Q: What are the target and the starting design, and how do they sit together?

The target, a bacterial ASCH domain-containing protein: MPELQPLTTSRKPVNPDAPTLWHRRLARLVARKWGVQMEANRNLSEGLLDGRRVAIRCAKSKTPPITVSGPVLERVHVVWGVFLTQTDSAEIYAMSAKDFKRIASFYSPRTGHPLYSARLSRFSRRAELIGTLSEDDILSIEIP

The starting design, a 69-residue minibinder: MKLSKEEKEFLKKSKKIFEYVFDDGDLIEIFEEAMKEYEEEGDKAVLDLIKILFKIHKDDVKEYLKENN

Structure prediction before any mutation:
Amino acid sequence: MPELQPLTTSRKPVNPDAPTLWHRRLARLVARKWGVQMEANRNLSEGLLDGRRVAIRCAKSKTPPITVSGPVLERVHVVWGVFLTQTDSAEIYAMSAKDFKRIASFYSPRTGHPLYSARLSRFSRRAELIGTLSEDDILSIEIP
Amino acid sequence: MKLSKEEKEFLKKSKKIFEYVFDDGDLIEIFEEAMKEYEEEGDKAVLDLIKILFKIHKDDVKEYLKENN
């Protein structure tokens, strides 16, 4: 099996003294549990699973959407939406990037790159529920 | 073009909020480049981006402000 190379990026280096963002911590927990080999660049919550590129996006409840920028959506095969529940657990939904683009709300800011945004209600009709995180799992990463 | 102190602080605060709300490095880079174009050329596209993102993620922004106010 050929080794996959990490993405080469011009992203700014991670500030080692900056607080770790809650969605980055949650995305890493999900990646550990489901075997996603995450990009070394800490500014990217994306990685590889079984030869497919996955973007992981997190929402603190069922109401806030997840948002994926055009550049990310064009390079990934699958979008994982991680939605916290009322009982401080989480549900992980998977949808192809093509399906996500089709069901998401589209925005075209004047900066020239589109944005795609979807709430859990859009995911739950078409996405595969691939798993859950328990309340204990969530507590282990101290989401505020 | 030269931005006012208030405009510069608004952009910096908006960037902090978006870094808290989003885990999309490409979007953050797009934001940073748009800030630079505003500061250097007066291109207000960054203001459009900010308006759209605050609209999409107003609940996330509220949560950030609750935790940081």

A: All structures here are modeled, and every verdict on binding is a prediction from the modeled interface, not a measurement. The binder has three helices. The loop after the first places Asp23 and Asp24 by target Ser45, Arg57 and Ser69. The second helix meets target Pro71, Val72 and Leu115, while the third runs along the target's stretch from Tyr107 to Thr111 and on toward Pro65 and Lys60.

Q: One design edits the binder's valine 21 to glutamate, phenylalanine 22 to histidine, aspartate 24 to glutamate and aspartate 48 to asparagine. Val21 grazes target His23, and Phe22 touches target His23 and Thr67. Asp24 bonds to target Arg57 and Ser69, and Asp48 to target Arg110's backbone. What happens?

A: Predicted affinity falls sharply, and no reliable pose emerges. Glutamate keeps the charge at 24 but may be too long for the same bonds, though any of the edits could contribute. The start remains the working design.

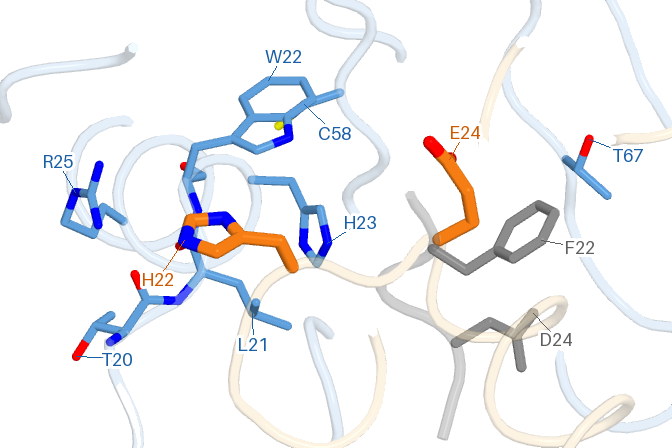
Aspartate 24 to glutamate and phenylalanine 22 to histidine, overlaid on the earlier pose near target His23 and Thr67, with old side chains gray, new ones orange and target residues blue. Only one of the repeated predictions is pictured each time, with dashes for its possible hydrogen bonds; the text goes by what most predictions agree on, which may be fewer bonds.

Q: What about phenylalanine 22 to tyrosine with aspartate 23 to asparagine? Phe22 lies against target Thr67, and Asp23 touches target His23 and hydrogen-bonds to Ser45 and, through a backbone link, Arg57.

A: This is expected to be a weaker binder. Tyr22 keeps a backbone bond to target His23 but leaves Thr67, and Asn23 loses both hydrogen bonds. The neutral amide may be a poorer partner here than a carboxylate.

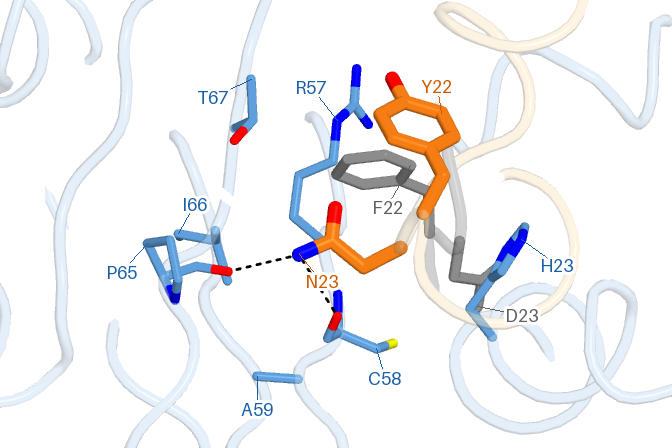
Aspartate 23 to asparagine and phenylalanine 22 to tyrosine near target His23, Arg57 and Thr67.

Q: And tyrosine 20 to phenylalanine with leucine 27 to isoleucine? Tyr20, in the first helix, rests on target Trp22 and bonds to His23 and Lys60. Leu27, in the second, covers target Leu115.

A: The pair is predicted to impair binding. Phe20, lacking the hydroxyl, only leans on target Lys60, and Ile27 merely brushes target Thr67. Asp24 loses its bonds to target Ser69, which Asp26 takes up while dropping its salt bridge to Arg75. Small changes in shape seem to unsettle the neighboring polar network.

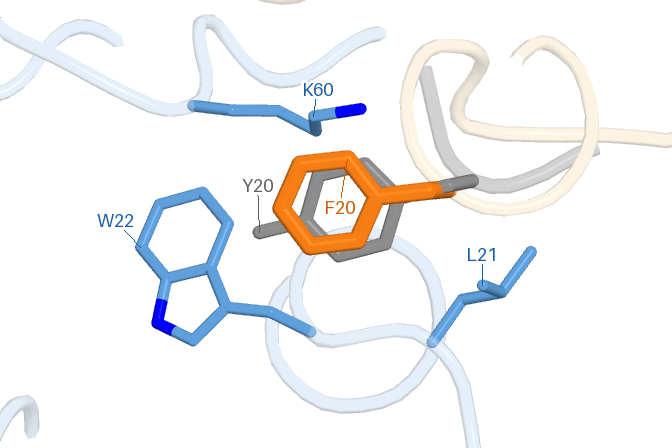
Tyrosine 20 to phenylalanine beside target Trp22 and Lys60.

Q: How about aspartate 43 to methionine and isoleucine 56 to valine? Asp43, in a loop, skims target Arg110, and Ile56, in the third helix, sits against target Tyr107.

A: Predicted affinity is lower. Met43 finds no lasting partner, while Val56 still reaches target Tyr107. The binder's Lys44 now lies near target Arg110, so removing an acid may leave like charges poorly balanced.

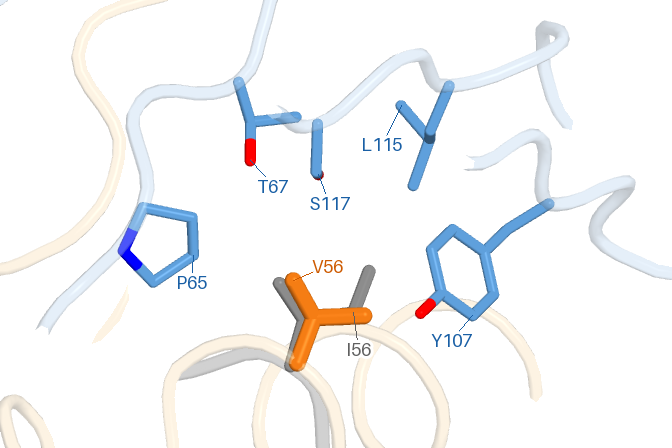
Isoleucine 56 to valine near target Tyr107 and Leu115.

Q: Suppose phenylalanine 22 goes to histidine, aspartate 26 to proline, leucine 27 to glutamine and aspartate 43 to alanine. Asp26 lies on target Pro71 and Val72 and pairs with Arg75; the others touch target Thr67, Leu115 and, faintly, Arg110, respectively.

A: That is predicted to weaken binding. His22 touches target Thr67, Val68 and Leu115, Pro26 stays on Pro71 and Val72, and Gln27 moves to Gly112 and His113. Ala43 makes no stable contact. Tyr20's bond to target Lys60 and Ile30's contact with Thr111 disappear, so the new contacts may not repay what is displaced.

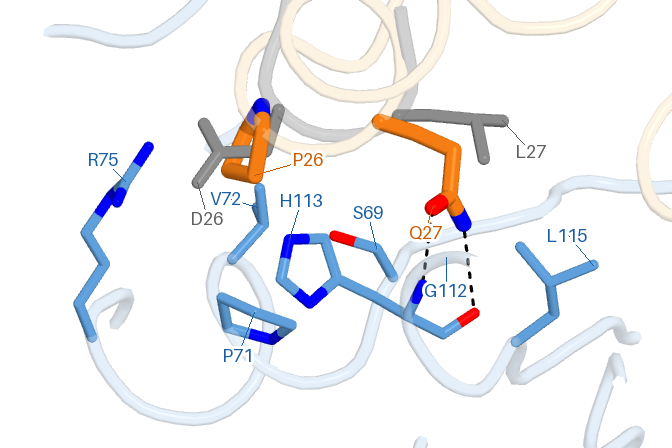
Aspartate 26 to proline and leucine 27 to glutamine near target Pro71, Val72 and His113.

Q: What of glutamate 19 to arginine, leucine 49 to methionine, isoleucine 52 to valine and glutamate 63 to alanine? The glutamates lightly touch target Leu21, His23 and Lys60. Leu49 and Ile52 flank target Pro109, reaching Thr111 and Tyr107 respectively.

A: Predicted affinity is much lower, with no trustworthy pose. Reshaping two neighboring hydrophobic side chains could spoil the third helix's fit, and losing two acids may hurt beside a basic surface.

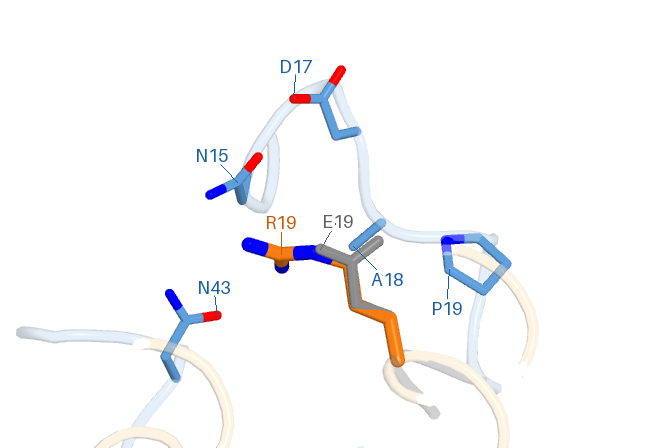
Glutamate 19 to arginine near target Asp17, Pro19 and Asn43.

Q: And aspartate 23 to phenylalanine with isoleucine 56 to phenylalanine? The old residues meet target Ser45 and Arg57, and target Tyr107, respectively.

A: It is expected to be a far weaker binder, and its placement is uncertain. A phenyl ring cannot replace aspartate's side-chain hydrogen bond, and either ring may be too bulky.

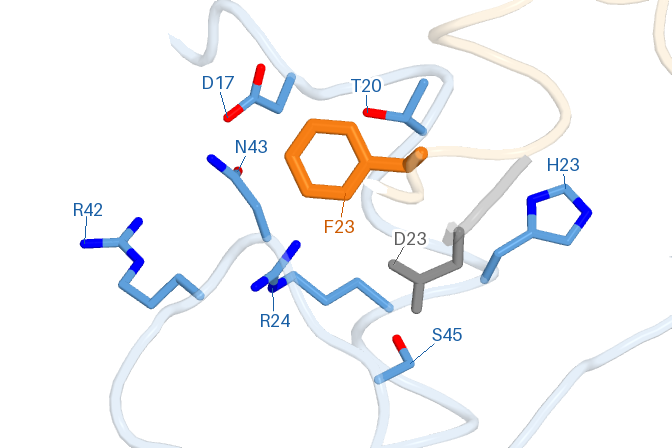
Aspartate 23 to phenylalanine near target His23, Arg24 and Ser45.

Q: What comes of leucine 49 to proline and glutamate 63 to glutamine? Leu49 covers target Pro109 and Thr111, and Glu63 grazes target Lys60.

A: Predicted affinity drops steeply as the binder shifts position. Pro49 retains only target Pro109, and Gln63 has no lasting contact. Asp23 and Asp24 lose their bonds to target Ser45 and Ser69, although Asp26 gains bonds to Arg57 and Ser69. Proline lacks a backbone hydrogen donor and plausibly distorts the third helix.

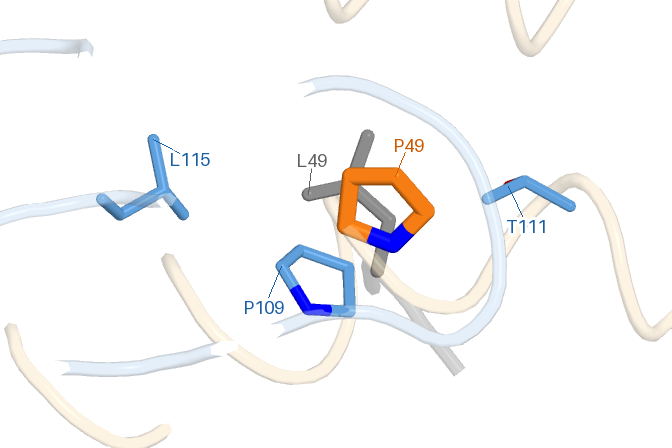
Leucine 49 to proline beside target Pro109 and Thr111.

Q: Consider aspartate 23 to glutamate, glutamate 29 to lysine, isoleucine 30 to leucine and isoleucine 56 to asparagine. Asp23 bonds to target Ser45, Glu29 has no regular partner, Ile30 rests on target Thr111 and His113, and Ile56 on Tyr107.

A: These are predicted to impair binding severely, and the complex has no dependable arrangement. A longer acid at 23 or a polar group against the tyrosine ring could each be responsible.

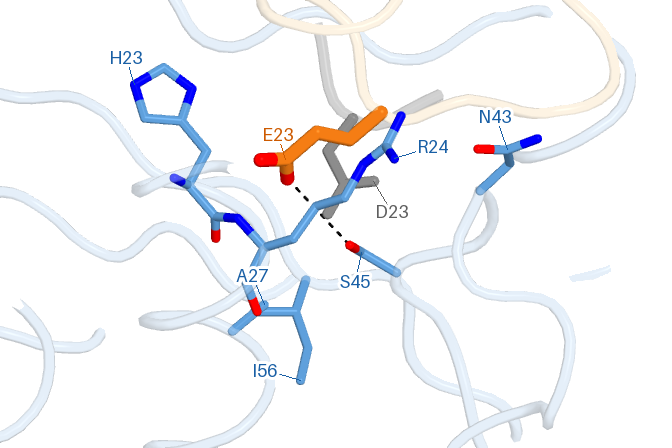
Aspartate 23 to glutamate near target His23, Arg24 and Ser45.

Q: How about aspartate 26 to asparagine, glutamate 29 to aspartate, isoleucine 30 to threonine and glutamate 67 to aspartate? Asp26 and Glu67 form salt bridges with target Arg75 and Lys60, Glu29 is free, and Ile30 touches target Thr111 and His113.

A: Predicted affinity falls. Asn26 hydrogen-bonds to target Arg75 but leaves Val72, and the shorter Asp67 no longer reaches Lys60. Asp29 pairs with target Arg11, and Thr30 adds a bond to His113. These polar gains apparently fail to offset the reduced hydrophobic cover and the other losses.

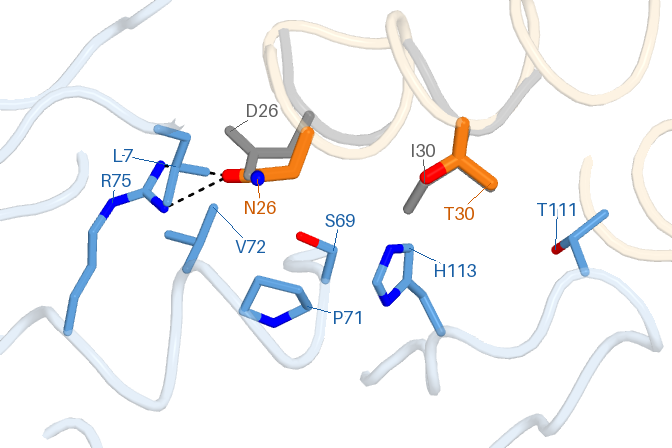
Aspartate 26 to asparagine and isoleucine 30 to threonine near target Pro71, Arg75 and His113.

Q: And lysine 15 to aspartate with aspartate 24 to tyrosine? Lys15 has no consistent target contact, while Asp24 bonds to target Arg57 and Ser69.

A: Predicted affinity is far lower, without a credible pose. Tyrosine is the likelier cause, since it is large and cannot form the salt bridge, though aspartate could also destabilize the first helix.

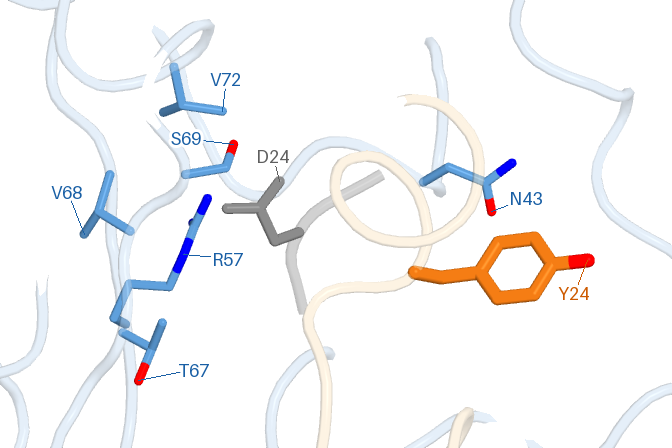
Aspartate 24 to tyrosine, overlaid on the earlier pose near target Arg57 and Ser69.

Q: Take aspartate 23 to serine, aspartate 24 to leucine, isoleucine 30 to leucine and isoleucine 52 to leucine. The aspartates hold target Ser45, Arg57 and Ser69; Ile30 meets target Thr111 and His113, and Ile52 meets Tyr107 and Pro109.

A: This is expected to be a much weaker binder, with no well-defined pose. Stripping both charges from the loop probably leaves target Arg57 without a suitable partner.

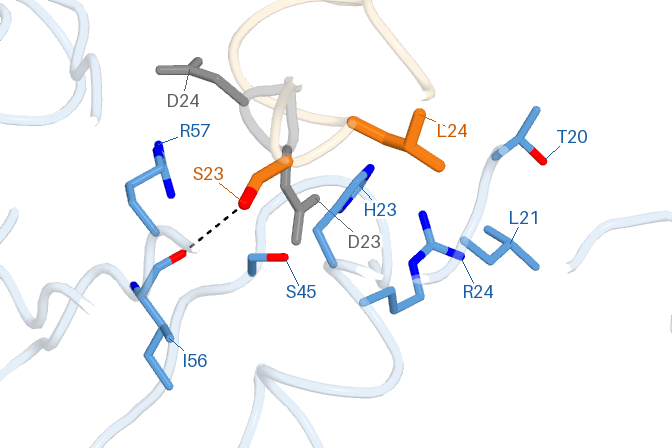
Aspartate 23 to serine and aspartate 24 to leucine near target His23, Ser45 and Arg57.

Q: What about glutamate 29 to glutamine, aspartate 48 to proline, isoleucine 52 to leucine and glutamate 63 to arginine? Glu29 is unpaired, Asp48 holds target Arg110, Ile52 spans target Tyr107 and Pro109, and Glu63 skims Lys60.

A: They are predicted to weaken binding greatly, and the binder moves. Gln29 and Pro48 make no stable contacts, Leu52 keeps only target Tyr107, and Arg63 lies against the like-charged target Lys60. The grip on the target's loop around Pro109 loosens, perhaps because proline disturbs the helix.

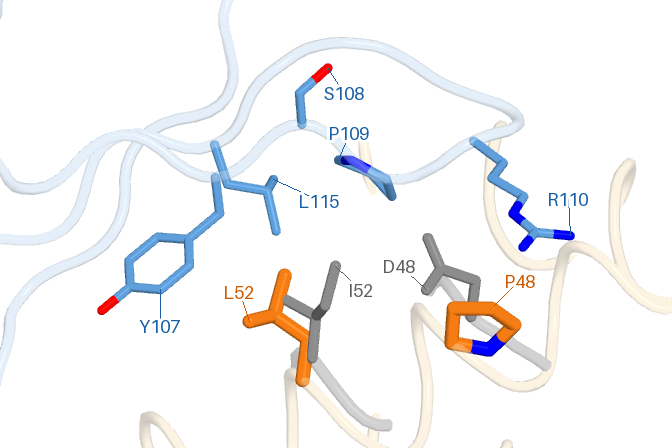
Isoleucine 52 to leucine and aspartate 48 to proline near target Tyr107, Pro109 and Arg110.

Q: And aspartate 23 to glutamate, leucine 27 to tyrosine, glutamate 29 to arginine and isoleucine 56 to leucine? Asp23 bonds to target Ser45 and Arg57, Leu27 and Ile56 touch target Leu115 and Tyr107, and Glu29 is free.

A: Predicted affinity falls a long way. Glu23 keeps those bonds, Tyr27 spreads over target Ser69, Gly112, His113 and Leu115, Leu56 adds Ser117, and Arg29 stays free. But the pose changes, and Asp24 loses its salt bridge to target Arg57. The added bulk may pry the binder out of register.

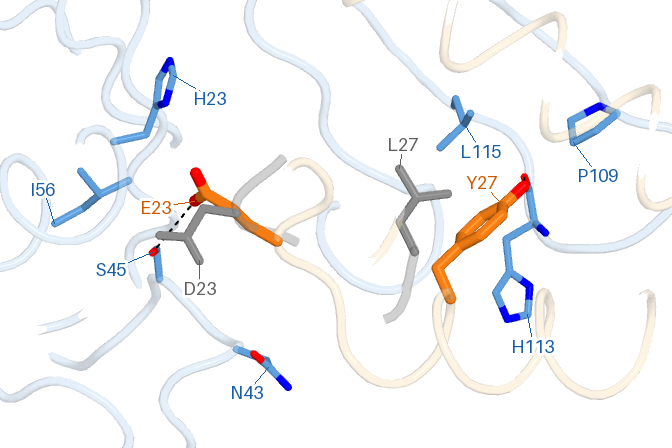
Aspartate 23 to glutamate and leucine 27 to tyrosine near target Ser45, His113 and Leu115.

Q: Suppose isoleucine 30 goes to tryptophan, lysine 44 to tyrosine, aspartate 48 to phenylalanine and isoleucine 56 to aspartate. Ile30 touches target Thr111 and His113, Lys44 grazes the target Arg110 that Asp48 holds, and Ile56 meets target Tyr107.

A: The set is predicted to impair binding heavily, leaving no convincing pose. The rings may crowd the target's loop, while Asp56 puts a charge at a hydrophobic contact.

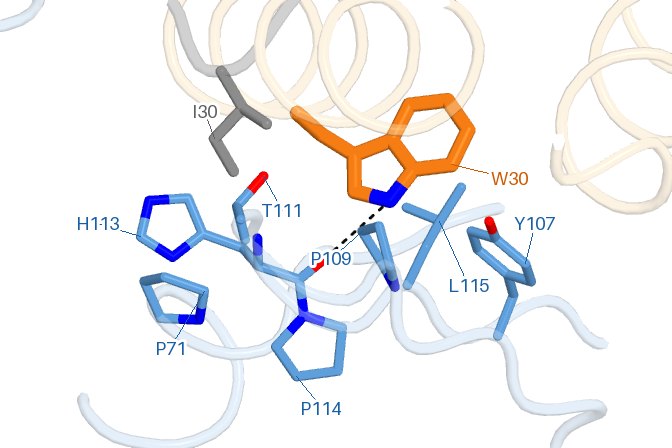
Isoleucine 30 to tryptophan near target Thr111, His113 and Leu115.

Q: How about valine 21 to leucine, phenylalanine 22 to valine, aspartate 26 to valine and glutamate 63 to aspartate? Val21 and Glu63 brush target His23 and Lys60, Phe22 touches target His23 and Thr67, and Asp26 contacts target Pro71, Val72 and Arg75.

A: Predicted affinity rises, and this becomes the working design. Leu21 still brushes target His23, while Val22 and Asp63 have no lasting contacts. Val26 gives up the salt bridge but stays on target Pro71 and Val72. It may suit that nonpolar patch better than aspartate or asparagine, without proline's backbone constraints, though no edit is isolated.

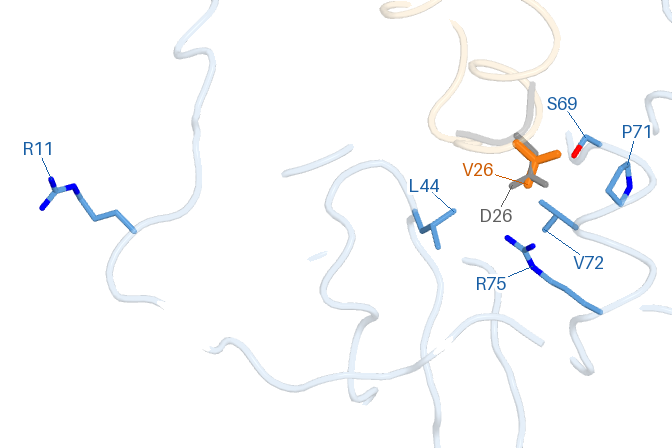
Aspartate 26 to valine beside target Pro71, Val72 and Arg75.

Q: From there, what about leucine 21 to valine and lysine 44 to glutamate? Leu21 grazes target His23, and Lys44 now has no regular partner.

A: This is expected to be a stronger binder, and both edits carry into the working design. Val21 still grazes target His23, and Glu44 lightly touches target Arg110. Glu19 gains a backbone bond to target His23, and Tyr20 gains one to Trp22 while resting against it. An acid probably suits the nearby arginine better than lysine does, but the restored valine may contribute too.

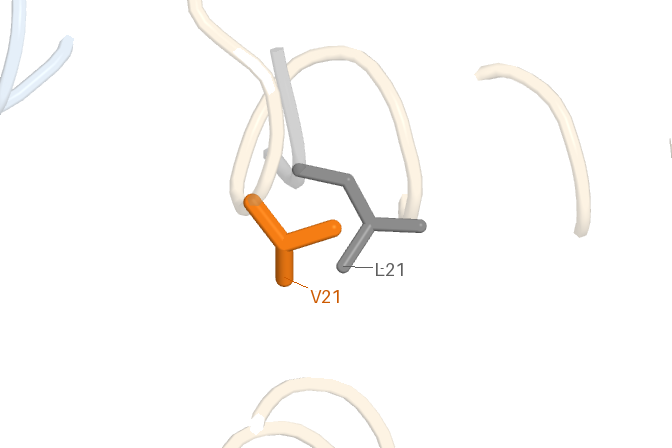
Leucine 21 to valine, with no target residue close enough to be drawn.

Q: And glutamate 19 to tyrosine, aspartate 23 to threonine, aspartate 24 to serine and aspartate 48 to valine? Glu19 bonds to target His23; Asp23 and Asp24 bond to target Ser45 and Ser69 and now form salt bridges with Arg24 and Arg57; Asp48 holds target Arg110.

A: Predicted affinity is far lower than the working design's, and no pose is reliable. Small hydroxyl groups cannot replace salt bridges, and removing four acids likely undermines the match to this arginine-rich face.

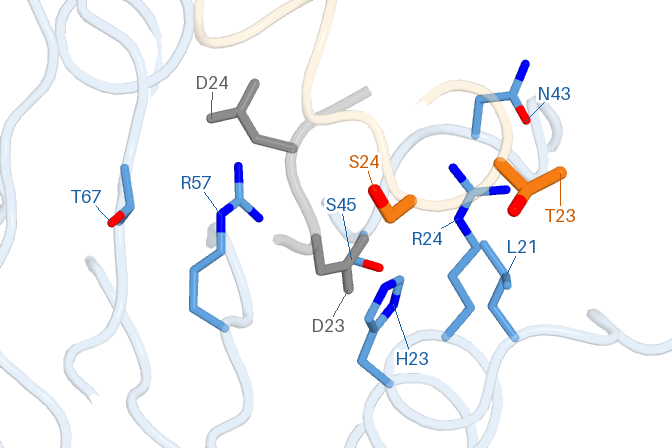
Aspartate 23 to threonine and aspartate 24 to serine, overlaid on the earlier pose near target Arg24, Ser45 and Arg57.

Q: What of glycine 25 to arginine, glutamate 44 to asparagine, alanine 45 to glutamine and isoleucine 56 to alanine? Gly25 and Glu44 skim target Asn43 and Arg110, Ala45 sits on target Arg110 and Thr111, and Ile56 on Tyr107.

A: These are predicted to weaken binding, so the working design stands. Arg25 lies against target Asn43 and Leu44, and the other three keep their partners. The contacts alone do not explain the drop, though less negative charge and a smaller side chain at 56 could.

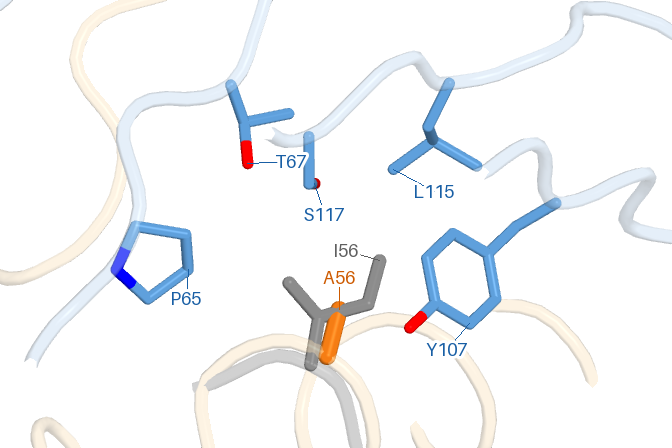
Isoleucine 56 to alanine near target Tyr107 and Leu115.

Q: Which design is best overall?

A: The working design, which differs from the start by phenylalanine 22 to valine, aspartate 26 to valine, lysine 44 to glutamate and glutamate 63 to aspartate. It is expected to be a much stronger binder, and its interface is modeled with confidence.

Its sequence: MKLSKEEKEFLKKSKKIFEYVVDDGVLIEIFEEAMKEYEEEGDEAVLDLIKILFKIHKDDVKDYLKENN

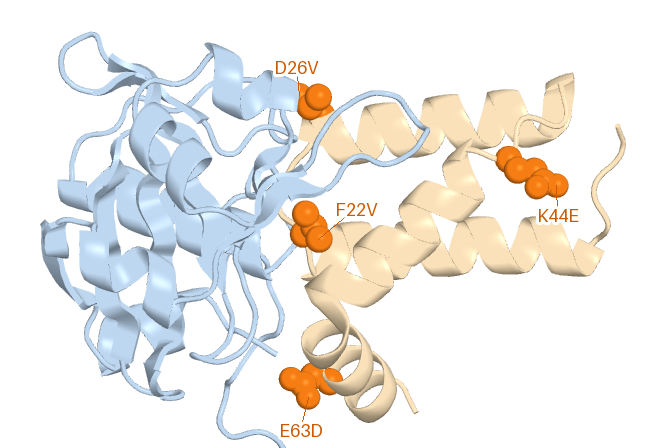
The whole final complex, with the target pale blue, the binder pale orange and side chains that differ from the start as orange spheres.

Q: What does this target want from a binder?

A: The predictions favor short acids at binder positions 23 and 24, facing target Arg24, Ser45, Arg57 and Ser69. They also favor Asp48 and Glu44 near target Arg110, Glu67 long enough to reach target Lys60, and Tyr20 against target Trp22.

Between these polar contacts, they favor moderately sized aliphatic side chains: Val26 on target Pro71 and Val72, Leu27 on Leu115, Ile30 on Thr111 and His113, and Leu49, Ile52 and Ile56 along target Tyr107, Pro109 and Thr111.

Because edits come in groups, individual effects remain inferences. Still, the predictions argue against replacing either loop aspartate, putting proline in the third helix, adding positive charge toward this basic face, or swapping the fitted aliphatic residues for bulky rings or polar groups.